# Side-chain chemistry at a minibinder interface with a HicB family protein

A surface that mixes acidic, polar and aromatic side chains poses a chemical problem: a binder has to cover the nonpolar groups without leaving the charged and polar ones stripped of water and unpaired. The site examined here, on a bacterial HicB family protein, spread such a mixture over strands, helices and loops. All structures and binding outcomes described here were predicted by computation, and none was measured in an experiment.

Target sequence: MSKTNLITYKGYIGEISFDKDSKIFYGHVVNTKDTITFQSENAKELEKEFQVSVDTYLDFCKELGELPEKPYSGRFVLRLSPDAHRSVALAAQAANQTLNKWAAQHLIQKAEQELQGLN

Starting minibinder, 87 residues: MKVFVKLKPEEDGEEILVILVKVKGEIFEFALGLKELTKEEKEKKFDKIEEIFRDFLSSEKEVEKLMRRIKRQVFFNYIFFKRRLKQ

Structure prediction before any mutation:
């Protein structure tokens, strides 16, 4: 898990390499299908170039009315009060579902409902 | 000025490079095929792109800077594409 050539910005993960032929440091985002690349002759400036490339990608998505690809892992931490946790767990049990399955389906349903309302 | 280059699949499964340029508040989009271009065809496409910006921008220095950035982004996207094929 420890990779010394990875950097992160706004949820995007950049992998850094060195091209021996051109003597340029370069990188690309590993957690998107869209190709987001960055490069610099100066290693000290490479992280800044990474950030600029991500911001440029996001700006173009906004200008074109397209949703940017964000590589969500499918995992996040949900923090609930003890009472709320109990209520959710009991609701899932009543529905004969695991807590994760119950919560995931309801989060997805609510998200889709709200996105449809925004159009 | 901002330049972004990405790979985009076509319906036939072939991939193309899409070049997006924002300069002086305007957005330009160009496409460059990866498999079908000879060296001469690639140069002609860059010459056409450069001519468009020569007409749009009043400064030869700005055109040169923009074309250098475009060619550099295309080069590194092409390298990334070739490395992905080896995997």
């Amino acid at each position: 898990m420890s990779k010394t050539n990875l950097i992160t910005y706004k949820g995007y993960i950049g992998e850094i390499s060195f091209d021996k032929d051109s003597k340029i440091f370069y990188g690309h985002v590993v957690n998107t299908k869209d190709t987001i690349t960055f490069q610099s002759e100066n290693a000290k400036e490479l992280e800044k170039e990474f950030q600029v490339s991500v911001d440029t990608y996001l700006d173009f998505c906004k200008e074109l009315g397209e949703l940017p690809e964000k590589p969500y892992s499918g995992r996040f931490v949900l923090r609930l009060s003890p009472d709320a946790h109990r209520s959710v767990a009991l609701a899932a049990q009543a529905a004969n579902q695991t807590l994760n399955k119950w919560a995931a389906q309801h989060l997805i349903q609510k998200a889709e409902q709200e996105l449809q309302g925004l159009n | 000025m901002k330049v972004f280059v990405k790979l985009k699949p076509e319906e036939d499964g072939e991939e193309i490079l899409v070049i997006l340029v924002k300069v002086k508040g305007e957005i330009f989009e160009f496409a460059l095929g990866l498999k079908e271009l000879t060296k001469e065809e690639k140069e002609k496409k860059f010459d056409k792109i450069e001519e468009i910006f020569r007409d749009f921008l009043s400064s030869e220095k700005e055109v040169e800077k923009l074309m250098r950035r475009i060619k550099r982004q295309v080069f590194f996207n092409y390298i990334f594409f070739k490395r992905r094929l080896k995997q």

Each candidate was made by mutating the best design so far, called the baseline. Mutations always refer to the binder, and target residues are identified as such.

## The binder's strands and second helix

K2F+L20A was inferior to the starting design by the score. It put an aromatic ring in place of a lysine on the first strand and shortened a leucine on the second. Neither design could be placed reliably on the target, so contacts could not explain the difference.

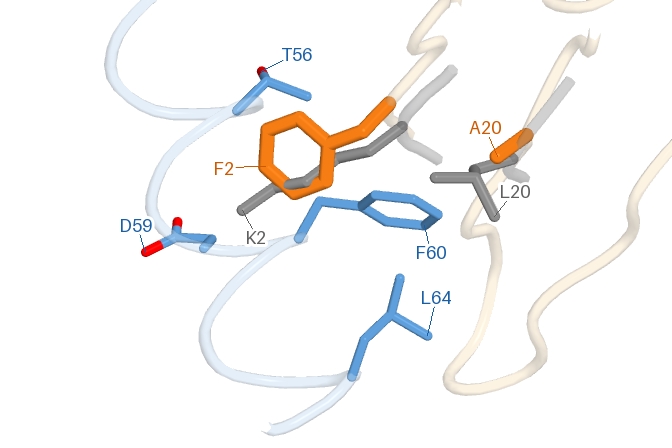
K2F+L20A near target T56, D59, F60 and L64, with old side chains in gray, new ones in orange and target residues in blue. These views use one predicted model apiece and draw its polar contacts as dashes; only those that persist from model to model count as bonds in the text.

L7V+F56K+F75K was predicted to bind better and became the baseline. A defined binding mode now appeared. Binder V7 formed a backbone hydrogen bond to target T35, binder K75 on the second helix grazed target D19 and S22, and binder K56 on the first helix made no lasting contact. Exchanging phenylalanines for lysines may have suited the acidic target, but no single mutation could be credited.

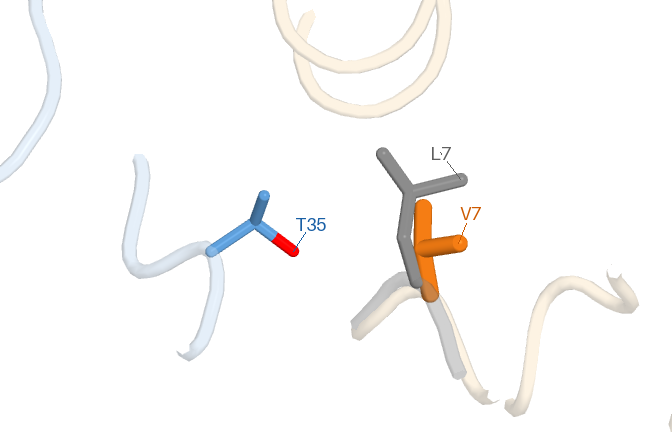
L7V beside target T35.

With V5Y+R69F+F76R, predicted binding was far worse. In the baseline, binder V5 had brushed target T35, binder R69 had formed a salt bridge with target E49, and binder F76 had rested on target I24, Y26 and Q39. The candidate had no dependable placement. Removing a paired charge and introducing a charge onto a largely nonpolar patch were both plausible causes.

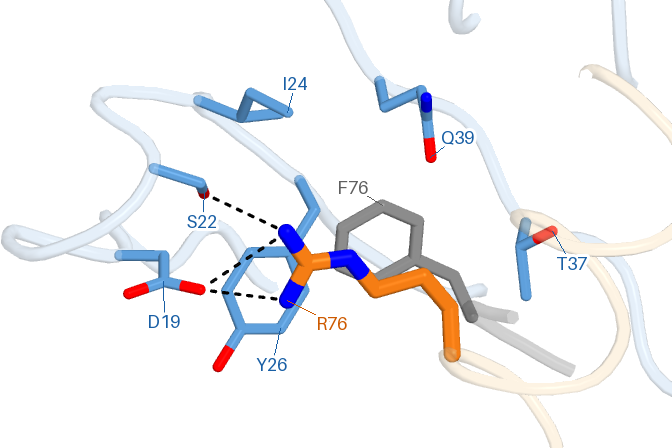
F76R among target D19, I24, Y26 and Q39.

The score rated K6Y+R69K inferior to the baseline. Binder K6 and R69 had been paired with target E66 and E49, respectively, and after mutation the binding mode was uncertain. Tyrosine cannot form a salt bridge, while lysine keeps arginine's charge but has less reach and fewer hydrogen-bond donors. Either change could have mattered.

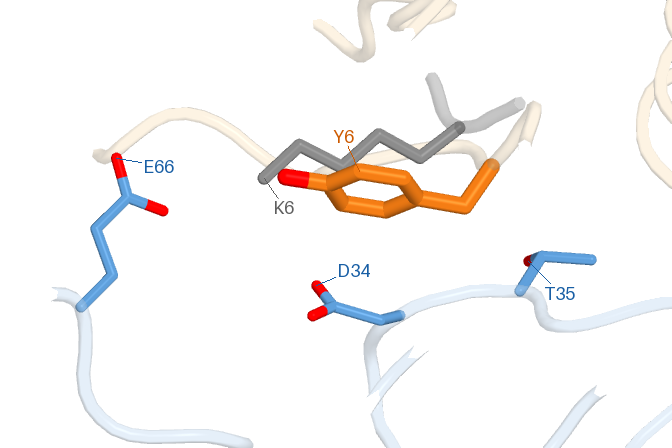
K6Y with target D34, T35 and E66.

F4L+I27A was also predicted to bind worse. Binder F4 had lain against target I36, Y57 and F60, and binder I27, on the third strand, against target F60 and E63. Both replacements were smaller, and no reliable complex emerged, which suggested that too little nonpolar bulk remained to cover this target helix.

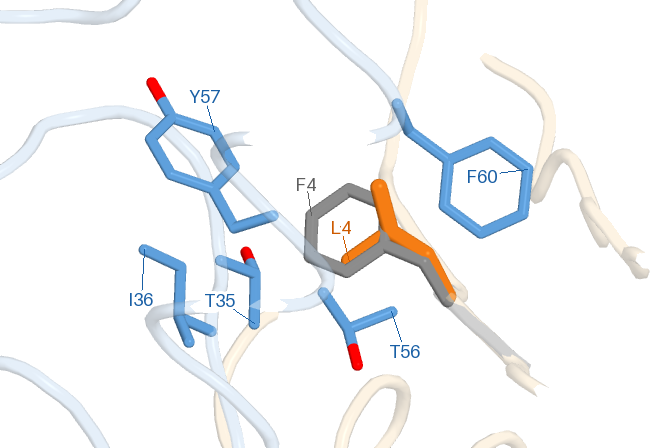
F4L near target I36, Y57 and F60.

F76M+F80S came out inferior by the score. Binder F76 had covered target I24, Y26 and Q39, while binder F80, a helical turn away, had covered target Y26, G27, H28 and T37. The candidate's position on the target was unresolved. A flexible methionine and a small polar serine probably shielded this strand surface less well, although their effects were not separated.

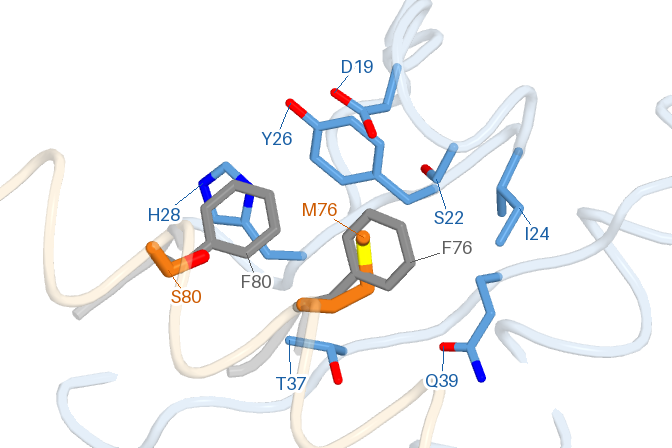
F76M+F80S over target I24, Y26, H28, T37 and Q39.

## Around target T35 and E41

F4Y+R68K proved superior by the score and was carried forward. Binder F4 had contacted target I36, Y57 and F60. Tyrosine kept the contacts with the aromatic residues and added a hydrogen bond to the backbone of target T35. On the second helix, binder R68 had lacked a consistent partner, whereas lysine formed a salt bridge with target E41. Each mutation thus added a polar interaction, and either or both may have produced the gain.

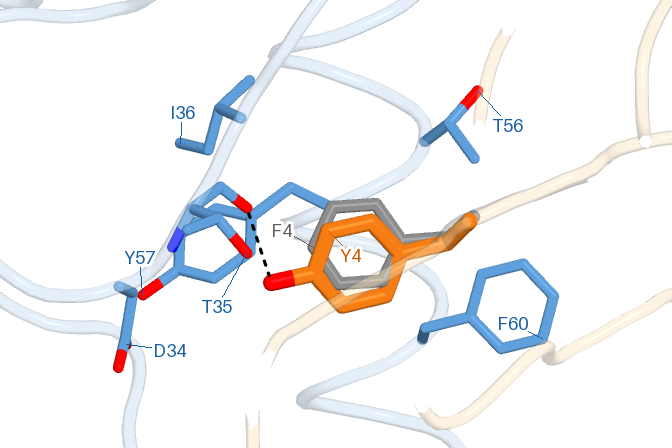
F4Y with target T35, I36, Y57 and F60.

K2S+R72Y was predicted to bind better, and it replaced the baseline. Binder K2 had leaned on target T56 and paired with target D59, while serine only skimmed target T56 and F60. Binder R72 had contacted target I24 and formed a salt bridge with target E41. Tyrosine instead lay across target I24 and Q39 and hydrogen-bonded to target E41.

The candidate therefore advanced despite giving up salt bridges. One interpretation was that a ring with a polar tip fitted the strand surface better, particularly as binder K68 already offered target E41 a countercharge. The serine's share remained unknown.

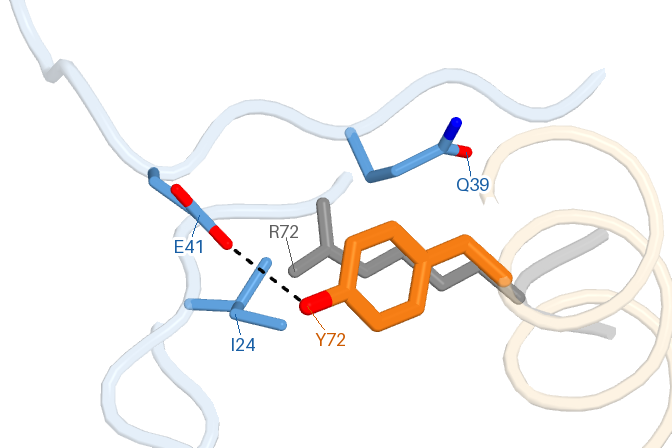
R72Y beside target I24, Q39 and E41.

## The target's F60 helix and Y26 strand

K22Q+K75T was far inferior by the score. Binder K22 had lain along target F60 and paired with target E63, and glutamine preserved only the contact with the ring. Binder K75, which in this baseline formed a salt bridge with target D19, gave way to a threonine with no persistent contact. The complex remained defined, so the loss of charge pairing was the likeliest explanation.

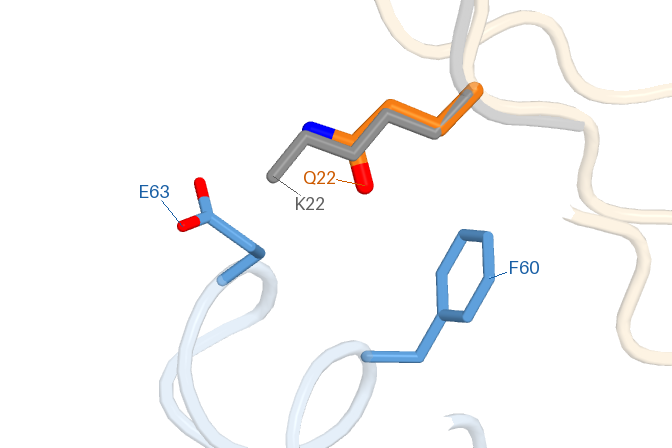
K22Q next to target F60 and E63.

For L20F+R69E, the prediction was worse binding. Phenylalanine extended binder L20's contact with target F60 to include target L64. Glutamate exchanged binder R69's salt bridge with target E49 for a hydrogen bond to target Q39. Elsewhere, binder K6 gained a salt bridge with target D34, but hydrogen bonds were lost from binder Y4 to the target T35 backbone and from binder Q73 to target Q39. The added contacts apparently did not offset these losses and the charge reversal near an acidic residue.

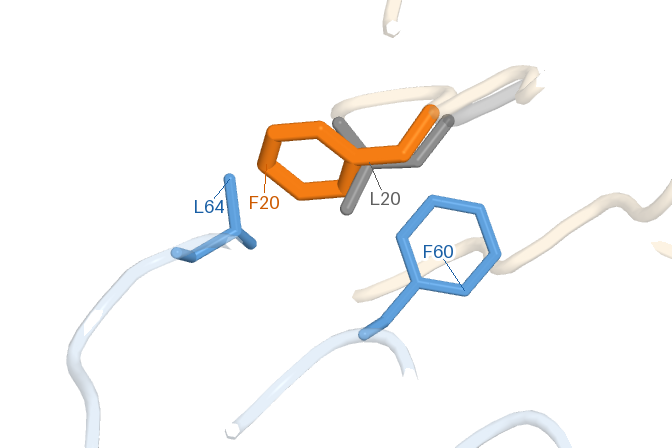
L20F against target F60 and L64.

L20V+F80D was predicted to bind much worse. Binder L20 had contacted target F60, and binder F80 at this stage rested on target H28. No trustworthy arrangement was found for the candidate. Aspartate is costly to remove from water and may have been a poor match for a packing position, though the shorter valine could also have loosened the fit at target F60.

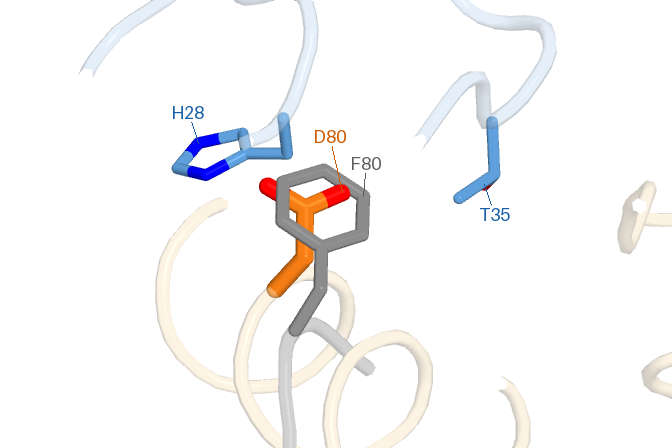
F80D near target H28 and T35.

K22M+F76Q+R83V was inferior by a wide margin on the score, and its binding mode was undefined. Methionine lacked the charge with which binder K22 had engaged target E63. Glutamine replaced the ring that binder F76 had laid on target I24, Y26 and Q39. Binder R83 had made only glancing contact with target S17 and Y26, making the other mutations the more obvious suspects, although none was tested alone.

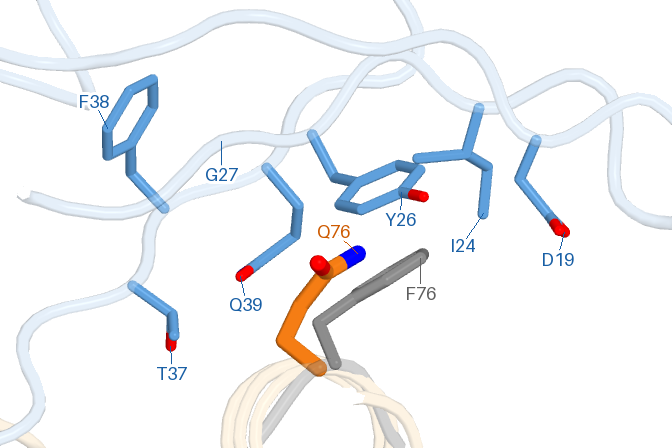
F76Q, superimposed on the earlier design's pose, among target D19, I24, Y26 and Q39.

L20I+K22Q+R83P was likewise predicted to bind far worse. It reshaped binder L20 beside target F60, again removed binder K22's charge opposite target E63, and put proline where binder R83 had lightly met target S17 and Y26. The candidate could not be positioned with confidence. Proline lacks the backbone hydrogen used in helical hydrogen bonding, so distortion of the second helix may have compounded the lost salt bridge.

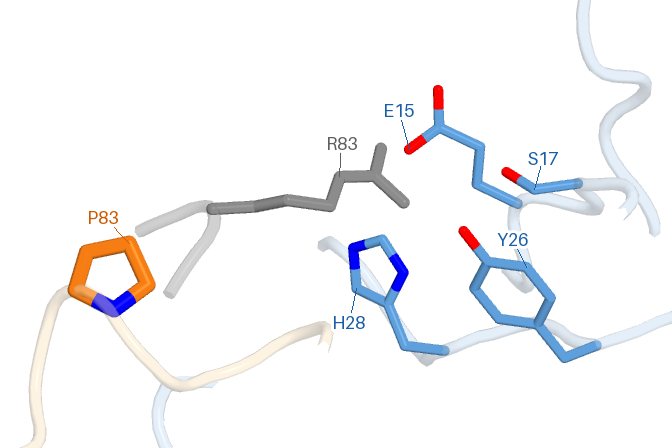
R83P, overlaid on the earlier design's pose, with target E15, S17, Y26 and H28.

F80V, made alone, was superior by the score and entered the baseline. Phenylalanine had contacted only target H28, whereas valine nestled among target Y26, H28 and T37. Binder R83 also gained a hydrogen bond to target S17. A compact nonpolar side chain may have let the helix settle more closely on the strands. The serine and aspartate tried earlier were also small, but lacked valine's hydrophobic surface and had come with other mutations.

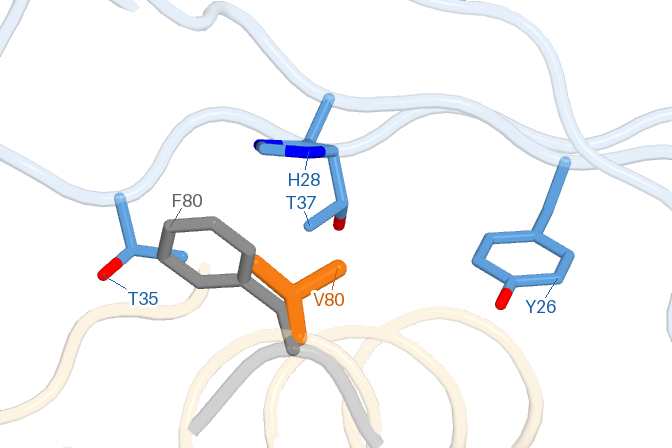
F80V among target Y26, H28, T35 and T37.

## The acidic flanks and target T37

K6Y+V21I+I79Q gave far worse predicted binding and no settled binding mode. Binder K6 had paired with target E66, binder V21 had just reached target F60, and binder I79 had pressed against target Y26. Losing the salt bridge or setting a polar amide against the target's ring could each have contributed.

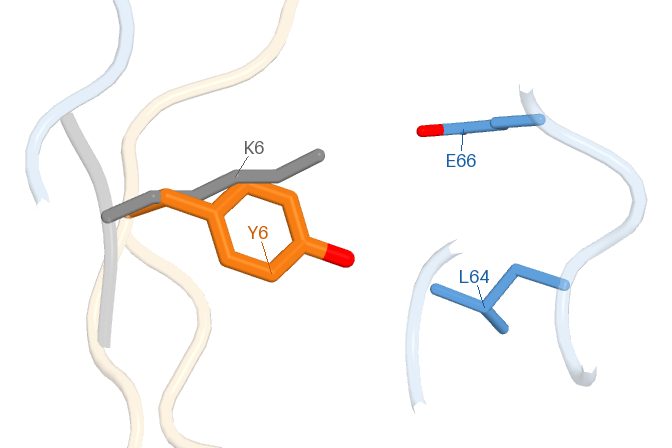
K6Y beside target L64 and E66.

I27V left the score essentially unchanged and was not adopted. Isoleucine had contacted target F60 and E63, and the shorter valine reached only the latter, while binder Y4 picked up contact with target I36. This position appeared to tolerate a modest trim, perhaps because nearby packing adjusted.

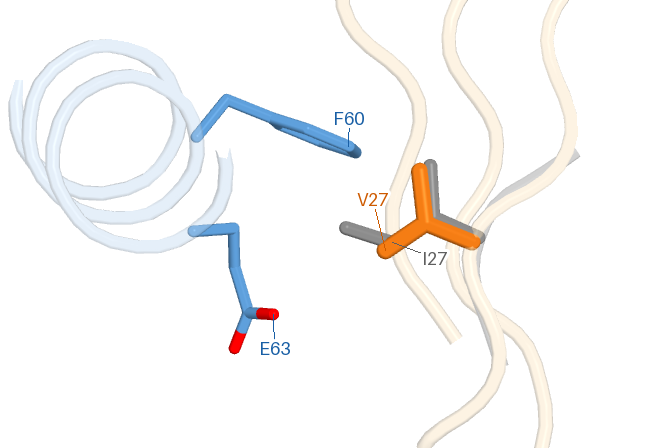
I27V near target F60 and E63.

K6Y+R69K, now applied to the current baseline, was far inferior by the score. This time the complex was defined. Binder K69 maintained the salt bridge that arginine had made with target E49, but binder Y6 lost the lysine's pairing with target E66 and found no stable substitute. That pointed to K6Y as the likelier cause, consistent with every candidate that carried it, although it was never isolated.

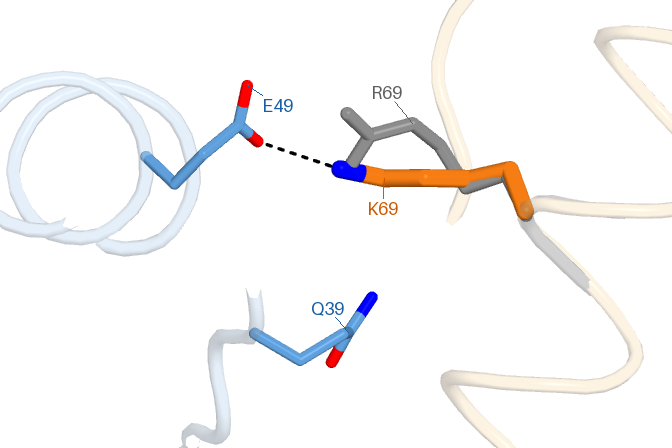
R69K with target Q39 and E49.

V21I+N77S was predicted to bind about as well as the baseline, which was retained. Binder position 21 stayed in marginal contact with target F60. Binder N77 had rested on target T35, and serine instead hydrogen-bonded to target T37. Binder Y4 gained contact with target I36, but binder Q73 lost its hydrogen bond to the target T37 backbone and binder V80 lost contact with target Y26. The gains and losses seemed to cancel.

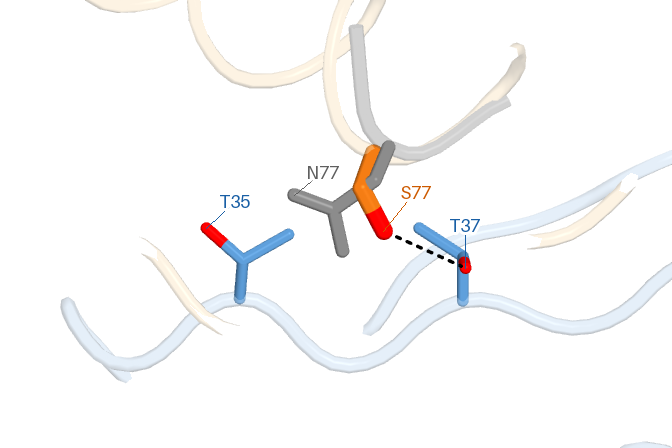
N77S beside target T35 and T37.

## The interface as a whole

The best design overall carried K2S+F4Y+L7V+F56K+R68K+R72Y+F75K+F80V. It was predicted to bind far better than the starting design, through a confidently modelled interface.

Final sequence: MSVYVKVKPEEDGEEILVILVKVKGEIFEFALGLKELTKEEKEKKFDKIEEIFRDKLSSEKEVEKLMKRIKYQVKFNYIVFKRRLKQ

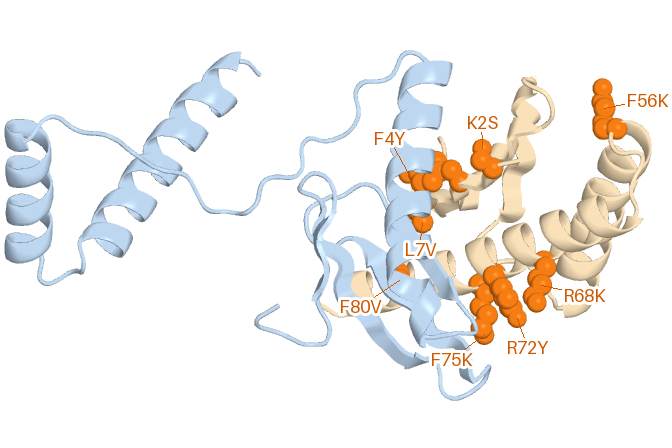
The final complex, with the target in pale blue, the binder in pale orange and side chains that differ from the start as orange spheres.

The predictions favored nonpolar cover for both aromatic regions of the target. At target Y57 and F60, this meant a ring at binder position 4, where tyrosine also bonded to the target T35 backbone, supported by the aliphatic parts of binder L20, K22 and I27. Across target I24, Y26, H28 and Q39, it meant aromatic residues at binder positions 72 and 76, an aliphatic one at 79 and a compact hydrophobe at 80, the only gain traced to a single mutation.

Around these patches, the favored design set positive charges against the target's acids: binder K6, K22, K68, R69, K75 and R83 met target E66, E63, E41, E49, D19 and E15, respectively. Binder Q73 added hydrogen bonds to target T37 and Q39, and binder R84 to the backbone of target V29, T32 and K33.

The changes to avoid were inferred from combined mutations. On that evidence, the predictions disfavored removing or reversing the charge at binder positions 6, 22, 69 and 75, giving up the ring at 4 or 76, replacing the leucine at 20, placing polar residues at 79 or 80, and putting proline into the helix at 83.